Mutating a minibinder against an Adlercreutzia response regulator

Target, a response regulator transcription factor from Adlercreutzia (possibly a single domain of it): MAAVAVIAIVTLLVLNKREIDERWGLAFLGKRATEEDERSRLAHRCAEVATRGRLTPREGEVLELLAEGKSLSGVASELIIAEGTAKAHTRHIYEKLGINTRQELLDLLMAES

Starting binder, 83 residues: SEEEKYEELLEKIKEKLPEVAKQAKNSNPEKLEKMSDEEKKESVKQDAKDYFEYELGDEYSDELIDKIVDEVVDEAIKEVFSQ

The two are predicted to dock like this:
């Protein structure tokens, strides 16, 4: 394999990657923009709910993860805490917000302020 | 007495804190092992304070709980992460 062939192969791989990135980038930007808009609205709503409920900063982090659909074990893994602690945070959040279930939390987050 | 209350709480936290730290380690062991010693300490410390304030906050002040956690967290980390 001559050095010219290696350069040609690397050049083709780079060109293909750029073209793939551009095509996937356009599709990705459309999907990402929509998902970012929804995530931004959810994050803003979580901040409103956290402020009204007087949630601690840690409870606000847990609230966001719950709003994203994380299970208790997923919350614990993301924050690197004991699952028992994640459960306690979740119960305390529910108490401060006056709700009892995850569905009530989701309903609260989807409701207009 | 105040000393009895302190010793009672100290015993409860020393017994349970390594279990809390072990659960946190097991929740994401790869990420936790990449953390610096100070990051591990602060994470375990805050996790333990939250846990014990929820579990024992009716019997003991949060201030006393936090003080004792600060005093014993280094031993718990050494016990859990030296294994």
């Amino acid at each position: 394999m001559a050095a010219v062939a290696v350069i040609a192969i690397v050049t083709l791989l780079v060109l293909n990657k750029r073209e793939i990135d551009e095509r996937w980038g356009l599709a990705f930007l459309g999907k990402r923009a929509t998902e970012e808009d929804e995530r931004s609205r959810l994050a803003h709503r979580c901040a409103e709910v956290a402020t009204r409920g007087r949630l601690t900063p840690r409870e606000g982090e847990v609230l966001e993860l719950l709003a994203e659909g994380k299970s208790l074990s997923g919350v614990a893994s993301e924050l690197i805490i004991a699952e028992g602690t994640a459960k306690a945070h979740t119960r305390h959040i529910y108490e401060k917000l006056g709700i009892n279930t995850r569905q009530e939390l989701l309903d609260l987050l989807m409701a207009e302020s | 007495s105040e000393e009895e209350k302190y010793e009672e709480l100290l015993e409860k936290i020393k017994e349970k804190l390594p279990e809390v730290a072990k659960q946190a380690k097991n929740s994401n062991p790869e990420k936790l092992e990449k953390m610096s010693d100070e990051e591990k300490k602060e994470s375990v410390k805050q996790d333990a304070k939250d846990y014990f304030e929820y579990e024992l906050g009716d019997e003991y002040s949060d201030e006393l709980i936090d003080k004792i956690v600060d005093e014993v967290v280094d031993e718990a980390i050494k016990e859990v992460f030296s294994q």

The site on the target had two neighboring parts. One was a hydrophobic loop, I80, I81 and A82, preceded by helical A76 and S77. The other was the following helix, with E83, G84, T85, A88, H89 and H92, plus E59 from another helix. All structures and binding changes below were calculated, and none was measured.

At the start, binder residues Q23, A24, S27, N28, K31 and L32 met the target loop and the residues just before it. The binder's third helix laid D47, D50, Y51 and Y54 along the target helix. Each variant was built on the best design so far, called the working design, and compared with it. Mutations always refer to the binder.

1. A24M with S27N had a strongly negative predicted effect. In the binder's first helix, A24 had rested against target I81, while S27 touched A76 and hydrogen-bonded to S77 and the backbone of A76 and I81. Serine can form such bonds in very little space, and asparagine may have been too bulky there. The variant could not be placed reliably on the target, however, so its contacts were unknown and neither mutation could be singled out.

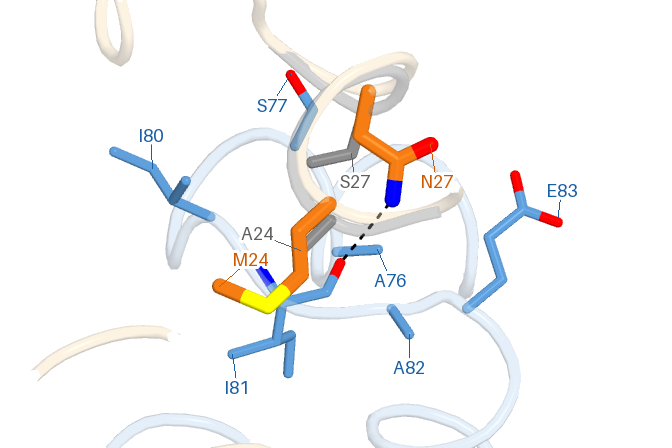
S27N and A24M near target A76, S77, I81 and A82, with old side chains in gray, new ones in orange and target residues in blue. Dashes in these pictures mark polar contacts in a single prediction; the text follows the consensus of the predictions, so the two can differ.

2. Q23L, S27I and D50E together were heavily disfavored by the calculation. No dependable binding arrangement emerged. Binder Q23 had lain against target A82, and D50 had hydrogen-bonded to H89. Leucine removed a polar tip, glutamate moved a carboxylate farther out, and isoleucine replaced the S27 hydroxyl with a branched group unable to hydrogen-bond, any of which could have hurt.

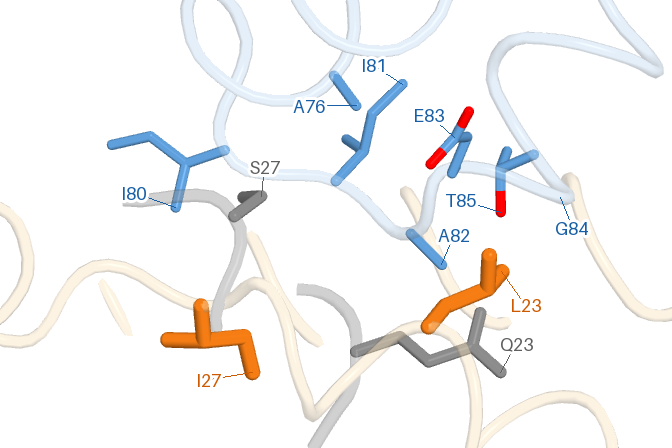
S27I and Q23L, laid onto the earlier design's pose, near target A76, I81, A82 and E83.

3. The variant with A24E, D50V and Y51H came out far behind in the prediction. Its position on the target was uncertain. Glutamate at 24 would have brought a charge up to hydrophobic target I81, and valine at 50 could not have kept the hydrogen bond to H89. Histidine also offered a smaller, more polar ring where binder Y51 had covered target G84.

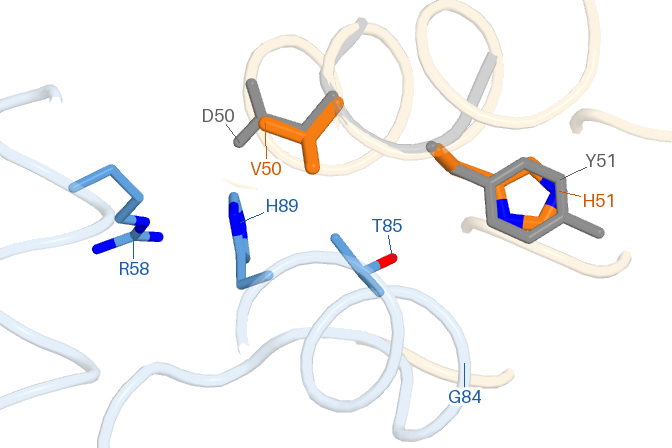
D50V and Y51H, overlaid on the earlier pose, with target R58, G84, T85 and H89.

4. M35W plus Y54N was expected to give a much weaker binder. Binder M35, in a loop, had only grazed target I80, whereas Y54 had hydrogen-bonded to E59, H89 and H92 and lain against A88 and both histidines. Asparagine has neither the reach nor the flat surface of tyrosine, making Y54N the likelier cause. With no trustworthy complex to inspect, a poorly fitting tryptophan remained possible too.

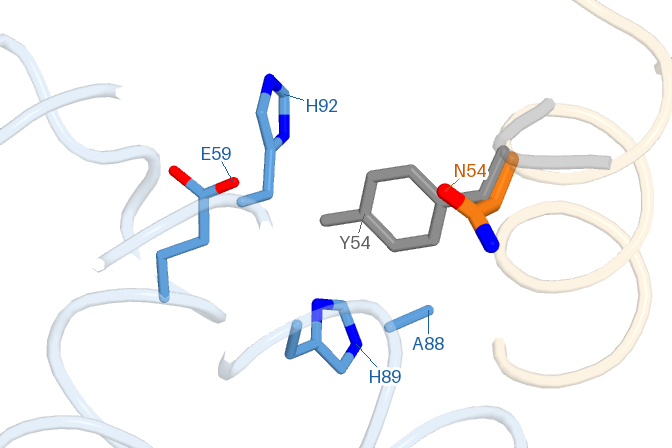
Y54N, superimposed on the earlier pose, among target E59, A88, H89 and H92.

5. D47A and Y54H made a design that was far inferior by the score. The modelling again failed to settle on a complex. Binder D47 had touched target I81 and T85 and hydrogen-bonded to T85 and the A82 backbone, bonds an alanine side chain cannot make. Histidine kept a ring at 54 but was probably too short to span the tyrosine's partners.

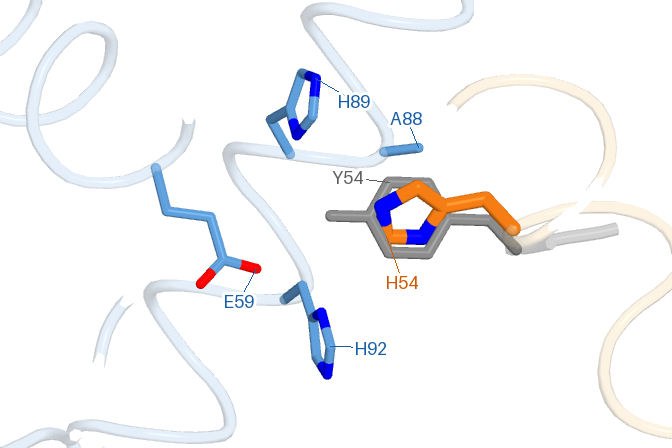
Y54H, placed on the earlier pose, beside target E59, A88, H89 and H92.

6. For A24M, S27D and D50E, the predicted effect was negative. The drop was less severe than the earlier ones, though the placement was still unreliable. Aspartate at 27 cannot donate a side-chain hydrogen bond to a backbone carbonyl as serine can, and a longer acid at 50 might have overshot target H89. The starting sequence remained the working design.

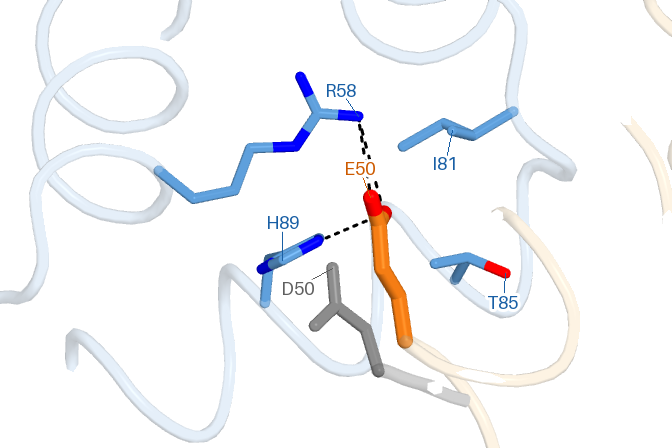
D50E with target R58, I81, T85 and H89.

7. Q23E with A24M was favored by the calculation. Binder E23 kept the contact with target A82 and added hydrogen bonds to the backbone of E83 and G84. Backbone NH groups near the start of a helix often lack partners, so a carboxylate plausibly suited this spot. M24 stayed against I81 with a larger hydrophobic side chain, and binder E55 gained a salt bridge to target R91.

These gains came despite the loss of the S27 hydrogen bond to A76, the D50 hydrogen bond to H89 and the L32 contact with I80. Methionine at 24 was evidently acceptable here, which cast more suspicion on its companions in variants 1 and 6. Both mutations entered the working design.

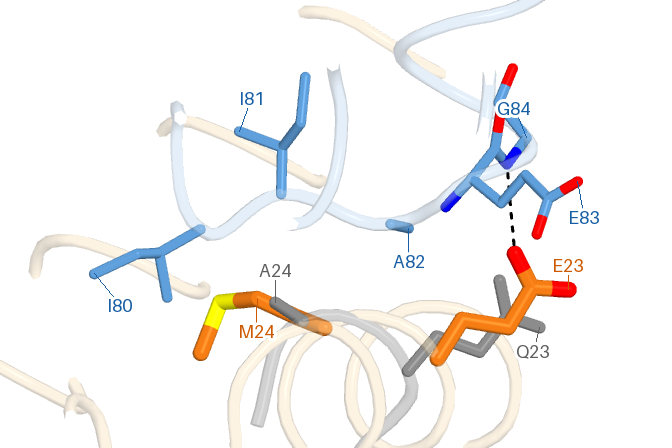
Q23E and A24M along target I81, A82, E83 and G84.

8. N28S and Y51M left the design well behind in the prediction, by a large margin. Binder loop residue 28 kept its hydrogen bond to the target S77 backbone, lost a second one to that residue and gained contact with I80, as did M24. Y51 had covered both G84 and T85, but methionine reached only G84, and the E55 salt bridge to R91 disappeared. Thinner coverage of the target helix may have contributed, though these modest changes did not fully explain so large a drop.

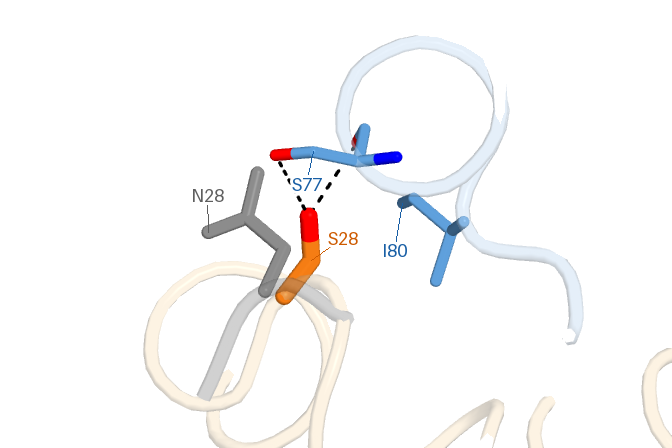
N28S next to target S77 and I80.

9. The calculation strongly disfavored S27E with Y51W. Neither new residue could be assigned dependable contacts. Binder S27 had still been close against target A76 and hydrogen-bonded to S77 and the I81 backbone, probably leaving little room for a long, charged side chain. Tryptophan may likewise have been too wide for the place Y51 held over G84 and T85.

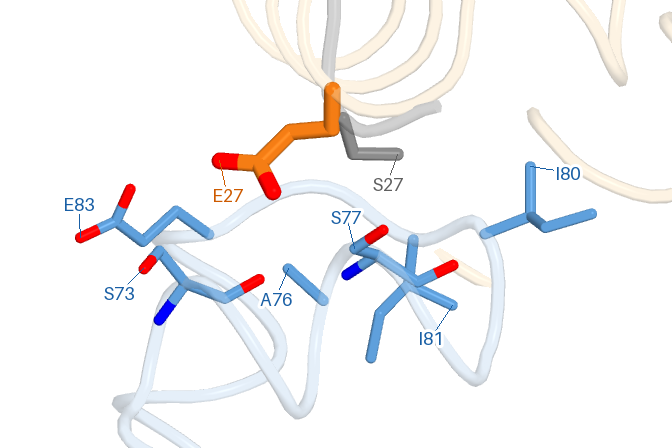
S27E, laid onto the earlier pose, near target A76, S77, I80 and I81.

10. N28S, Q46E and Y51M were expected to make a far weaker binder. This repeated variant 8 with an added charge at binder position 46, which had made no consistent contact with the target. The extra mutation did not rescue the pair, and this time the binding arrangement itself was uncertain, so the contacts offered no explanation.

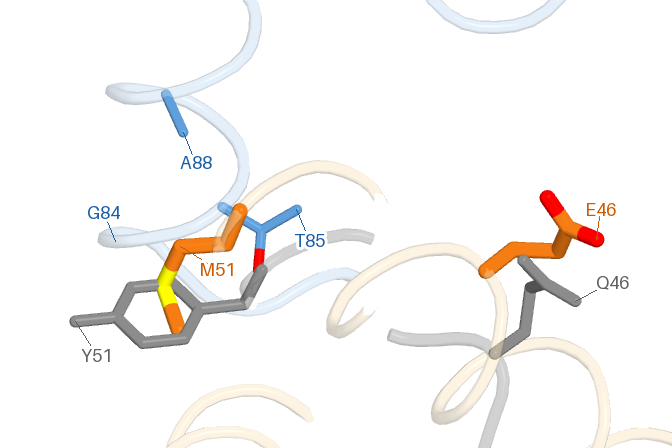
Y51M and Q46E with target G84, T85 and A88.

11. With M24A and N28E, the design was greatly inferior by the score. It had no reliable fit to the target. Returning to alanine shrank the hydrophobic surface facing target I81, while glutamate removed the amide of N28, a residue that had hydrogen-bonded to S77. Since alanine had been workable at the start, the new charge at 28 was a reasonable suspect, but it was not tested alone.

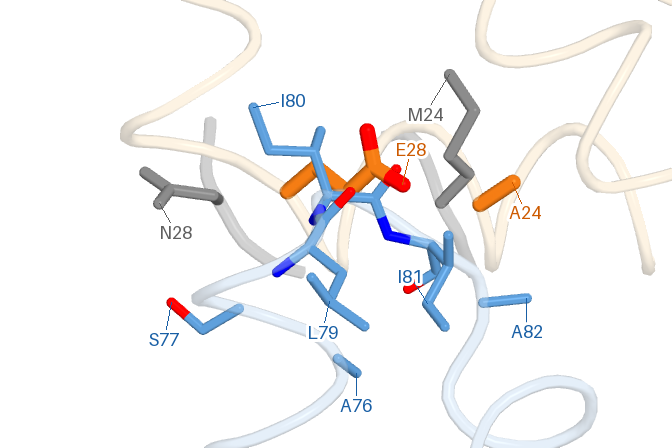
N28E and M24A, overlaid on the earlier pose, near target S77, I80, I81 and A82.

12. V20L with N28S came out ahead in the prediction. Binder V20 had only brushed target A82, and the longer leucine made full contact. S28 again kept the bond to the S77 backbone and touched I80, while binder K31 gained a hydrogen bond to the S77 backbone and L32 returned to I80. Closer hydrophobic enclosure of the target loop was the likely benefit. N28S had now appeared in both winning and losing variants, so its value seemed to depend on its company. Both mutations were carried forward.

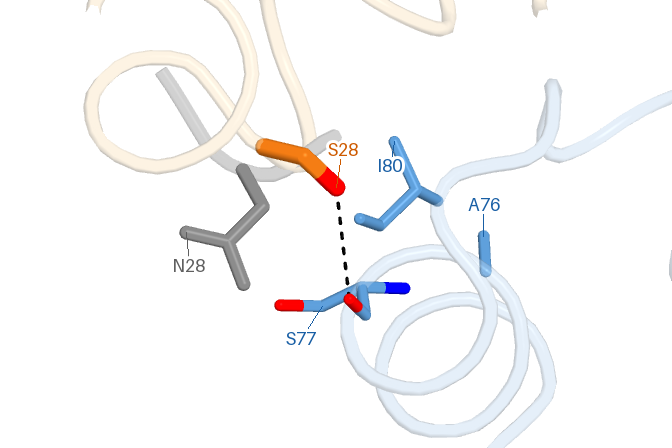
N28S beside target A76, S77 and I80.

13. The predicted effect of E11K plus Y51M was negative. Binder position 11 had no lasting target contact with either charge. Methionine at 51 again kept target G84 and lost T85. The binder also lost the E23 hydrogen bond to the E83 backbone, the D47 packing against A82 and the E55 salt bridge to R91. This suggested a looser fit along the target helix, although an indirect effect of the charge reversal could not be excluded.

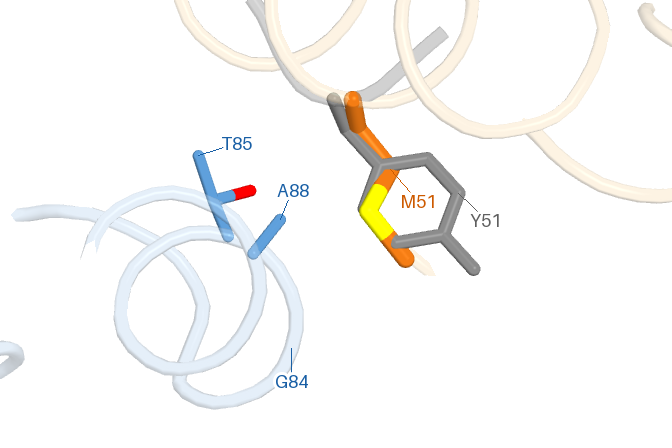
Y51M facing target G84, T85 and A88.

14. K31E, D47E and Y51I gave what was expected to be a much weaker binder. The complex was too uncertain to read new contacts from. Binder K31 had touched target I80 and hydrogen-bonded to the S77 backbone, and glutamate lacks lysine's donor group. Lengthening D47 could have displaced its carboxylate from A82 and T85, while branched isoleucine may have fitted poorly over G84 and T85.

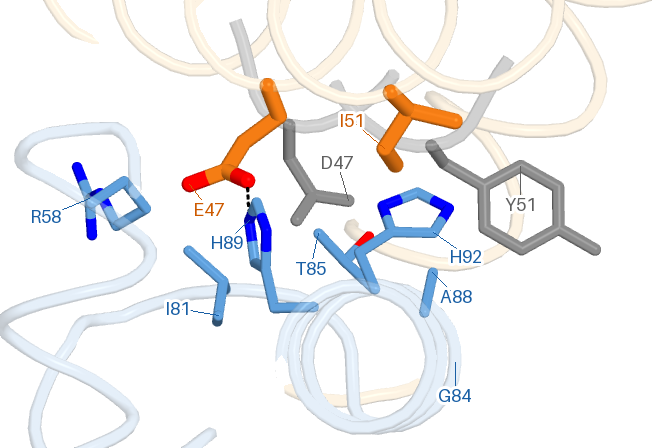
D47E and Y51I along target I81, G84, T85 and A88.

15. The combination of E23D, S43V and Y51M was superior by the score. Binder D23 retained the contact with target A82 and both backbone hydrogen bonds to E83 and G84, and its shorter side chain may have held them with less flexibility to give up. V43 just reached I80, where serine had made no regular contact. This time M51 covered both G84 and T85, so its earlier losses probably depended on the surrounding sequence.

The gain came even though binder S27 lost its hydrogen bonds to S77 and I81, and S28 lost its bond to S77. The contacts did not clearly account for the improvement or credit any one mutation. All three joined the working design.

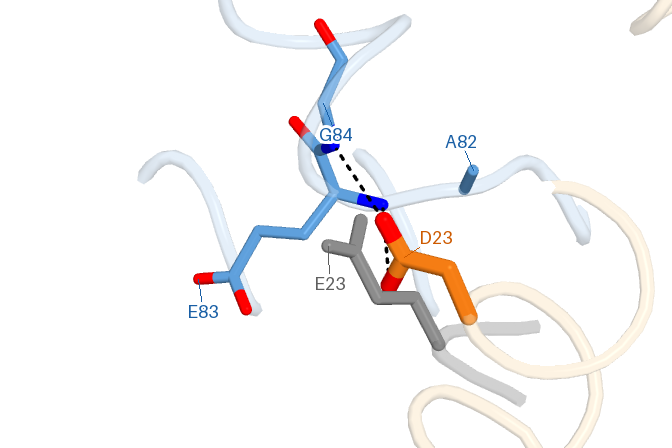
E23D at target A82, E83 and G84.

16. S28F with D50W was disfavored by the calculation. Both large rings added contacts: F28 lay against target A76, S77, I80 and I81, which serine had at most skimmed. W50 reached R58, I81 and T85 as well as hydrogen-bonding to H89, the aspartate's only partner. Binder M24 also gained I80, but K31 and L32 lost it, M51 left G84, and D23 came close to the like charge of target E83. The added bulk appeared to have shifted the binder at the expense of better interactions.

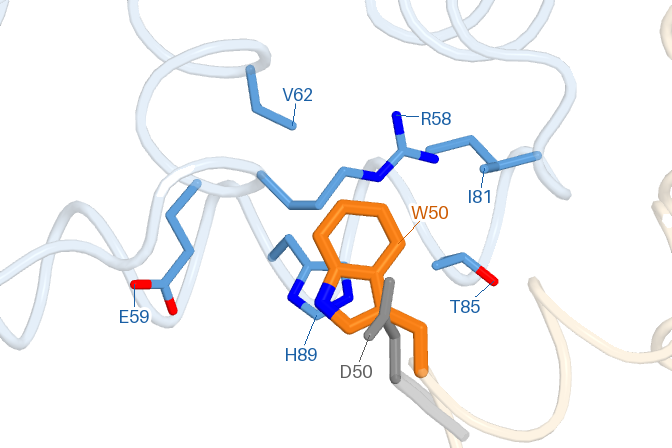
D50W among target R58, I81, T85 and H89.

17. M24F, V43L and M51H fell far behind in the prediction. Binder F24 added target I80 to the I81 and A82 contacts of methionine, L43 still only grazed I80, and H51 still covered G84 and T85. Binder S27 regained A76, D47 regained its packing against A82 and the E55 salt bridge to R91 returned, while M35 lost I80 and D50 lost H89. These exchanges did not explain the size of the loss. A rigid ring at 24 or a partly buried polar histidine at 51 were possible causes.

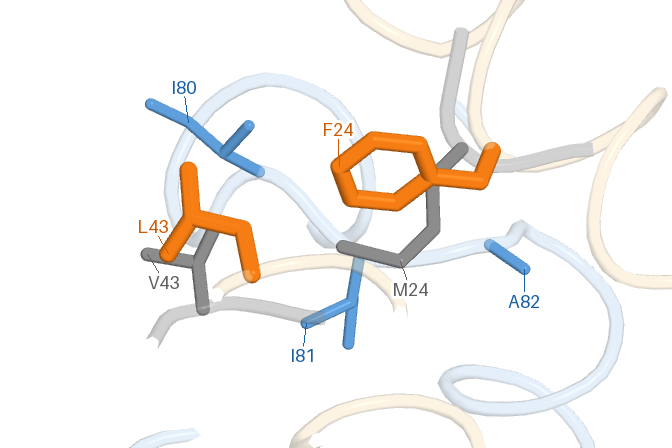
M24F and V43L around target I80, I81 and A82.

The best design overall was variant 15, carrying V20L, Q23D, A24M, N28S, S43V and Y51M relative to the start. It was predicted to be a much stronger binder than the starting design, with a confidently modelled interface.

Final binder: SEEEKYEELLEKIKEKLPELAKDMKNSSPEKLEKMSDEEKKEVVKQDAKDMFEYELGDEYSDELIDKIVDEVVDEAIKEVFSQ

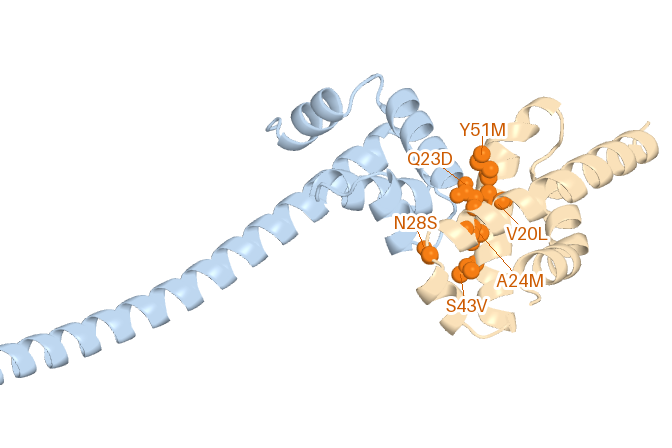
The whole final complex, with the target in pale blue, the binder in pale orange and side chains that differ from the start as orange spheres.

For this target, the predictions favored flexible aliphatic side chains around the hydrophobic loop: binder L20 and M24 at target I81 and A82, and L32, M35 and the long side chain of K31 at I80. They also favored an acid at binder position 23, with aspartate in the best design, to meet the backbone of E83 and G84. Along the target helix, the preferred set was D47 bonding to A82 and T85, D50 beside H89, and Y54 reaching E59, A88, H89 and H92. Position 51 took tyrosine or, in a suitable background, methionine that covered both G84 and T85.

The predictions argued against enlarging S27, putting acids at 28 or 31, and replacing D47, D50 or Y54. Variants with new aromatic rings at 24, 28, 50 or 51 also fell behind, even when they added contacts. Because every variant combined mutations, these preferences were inferred from groups of changes and were not established one residue at a time.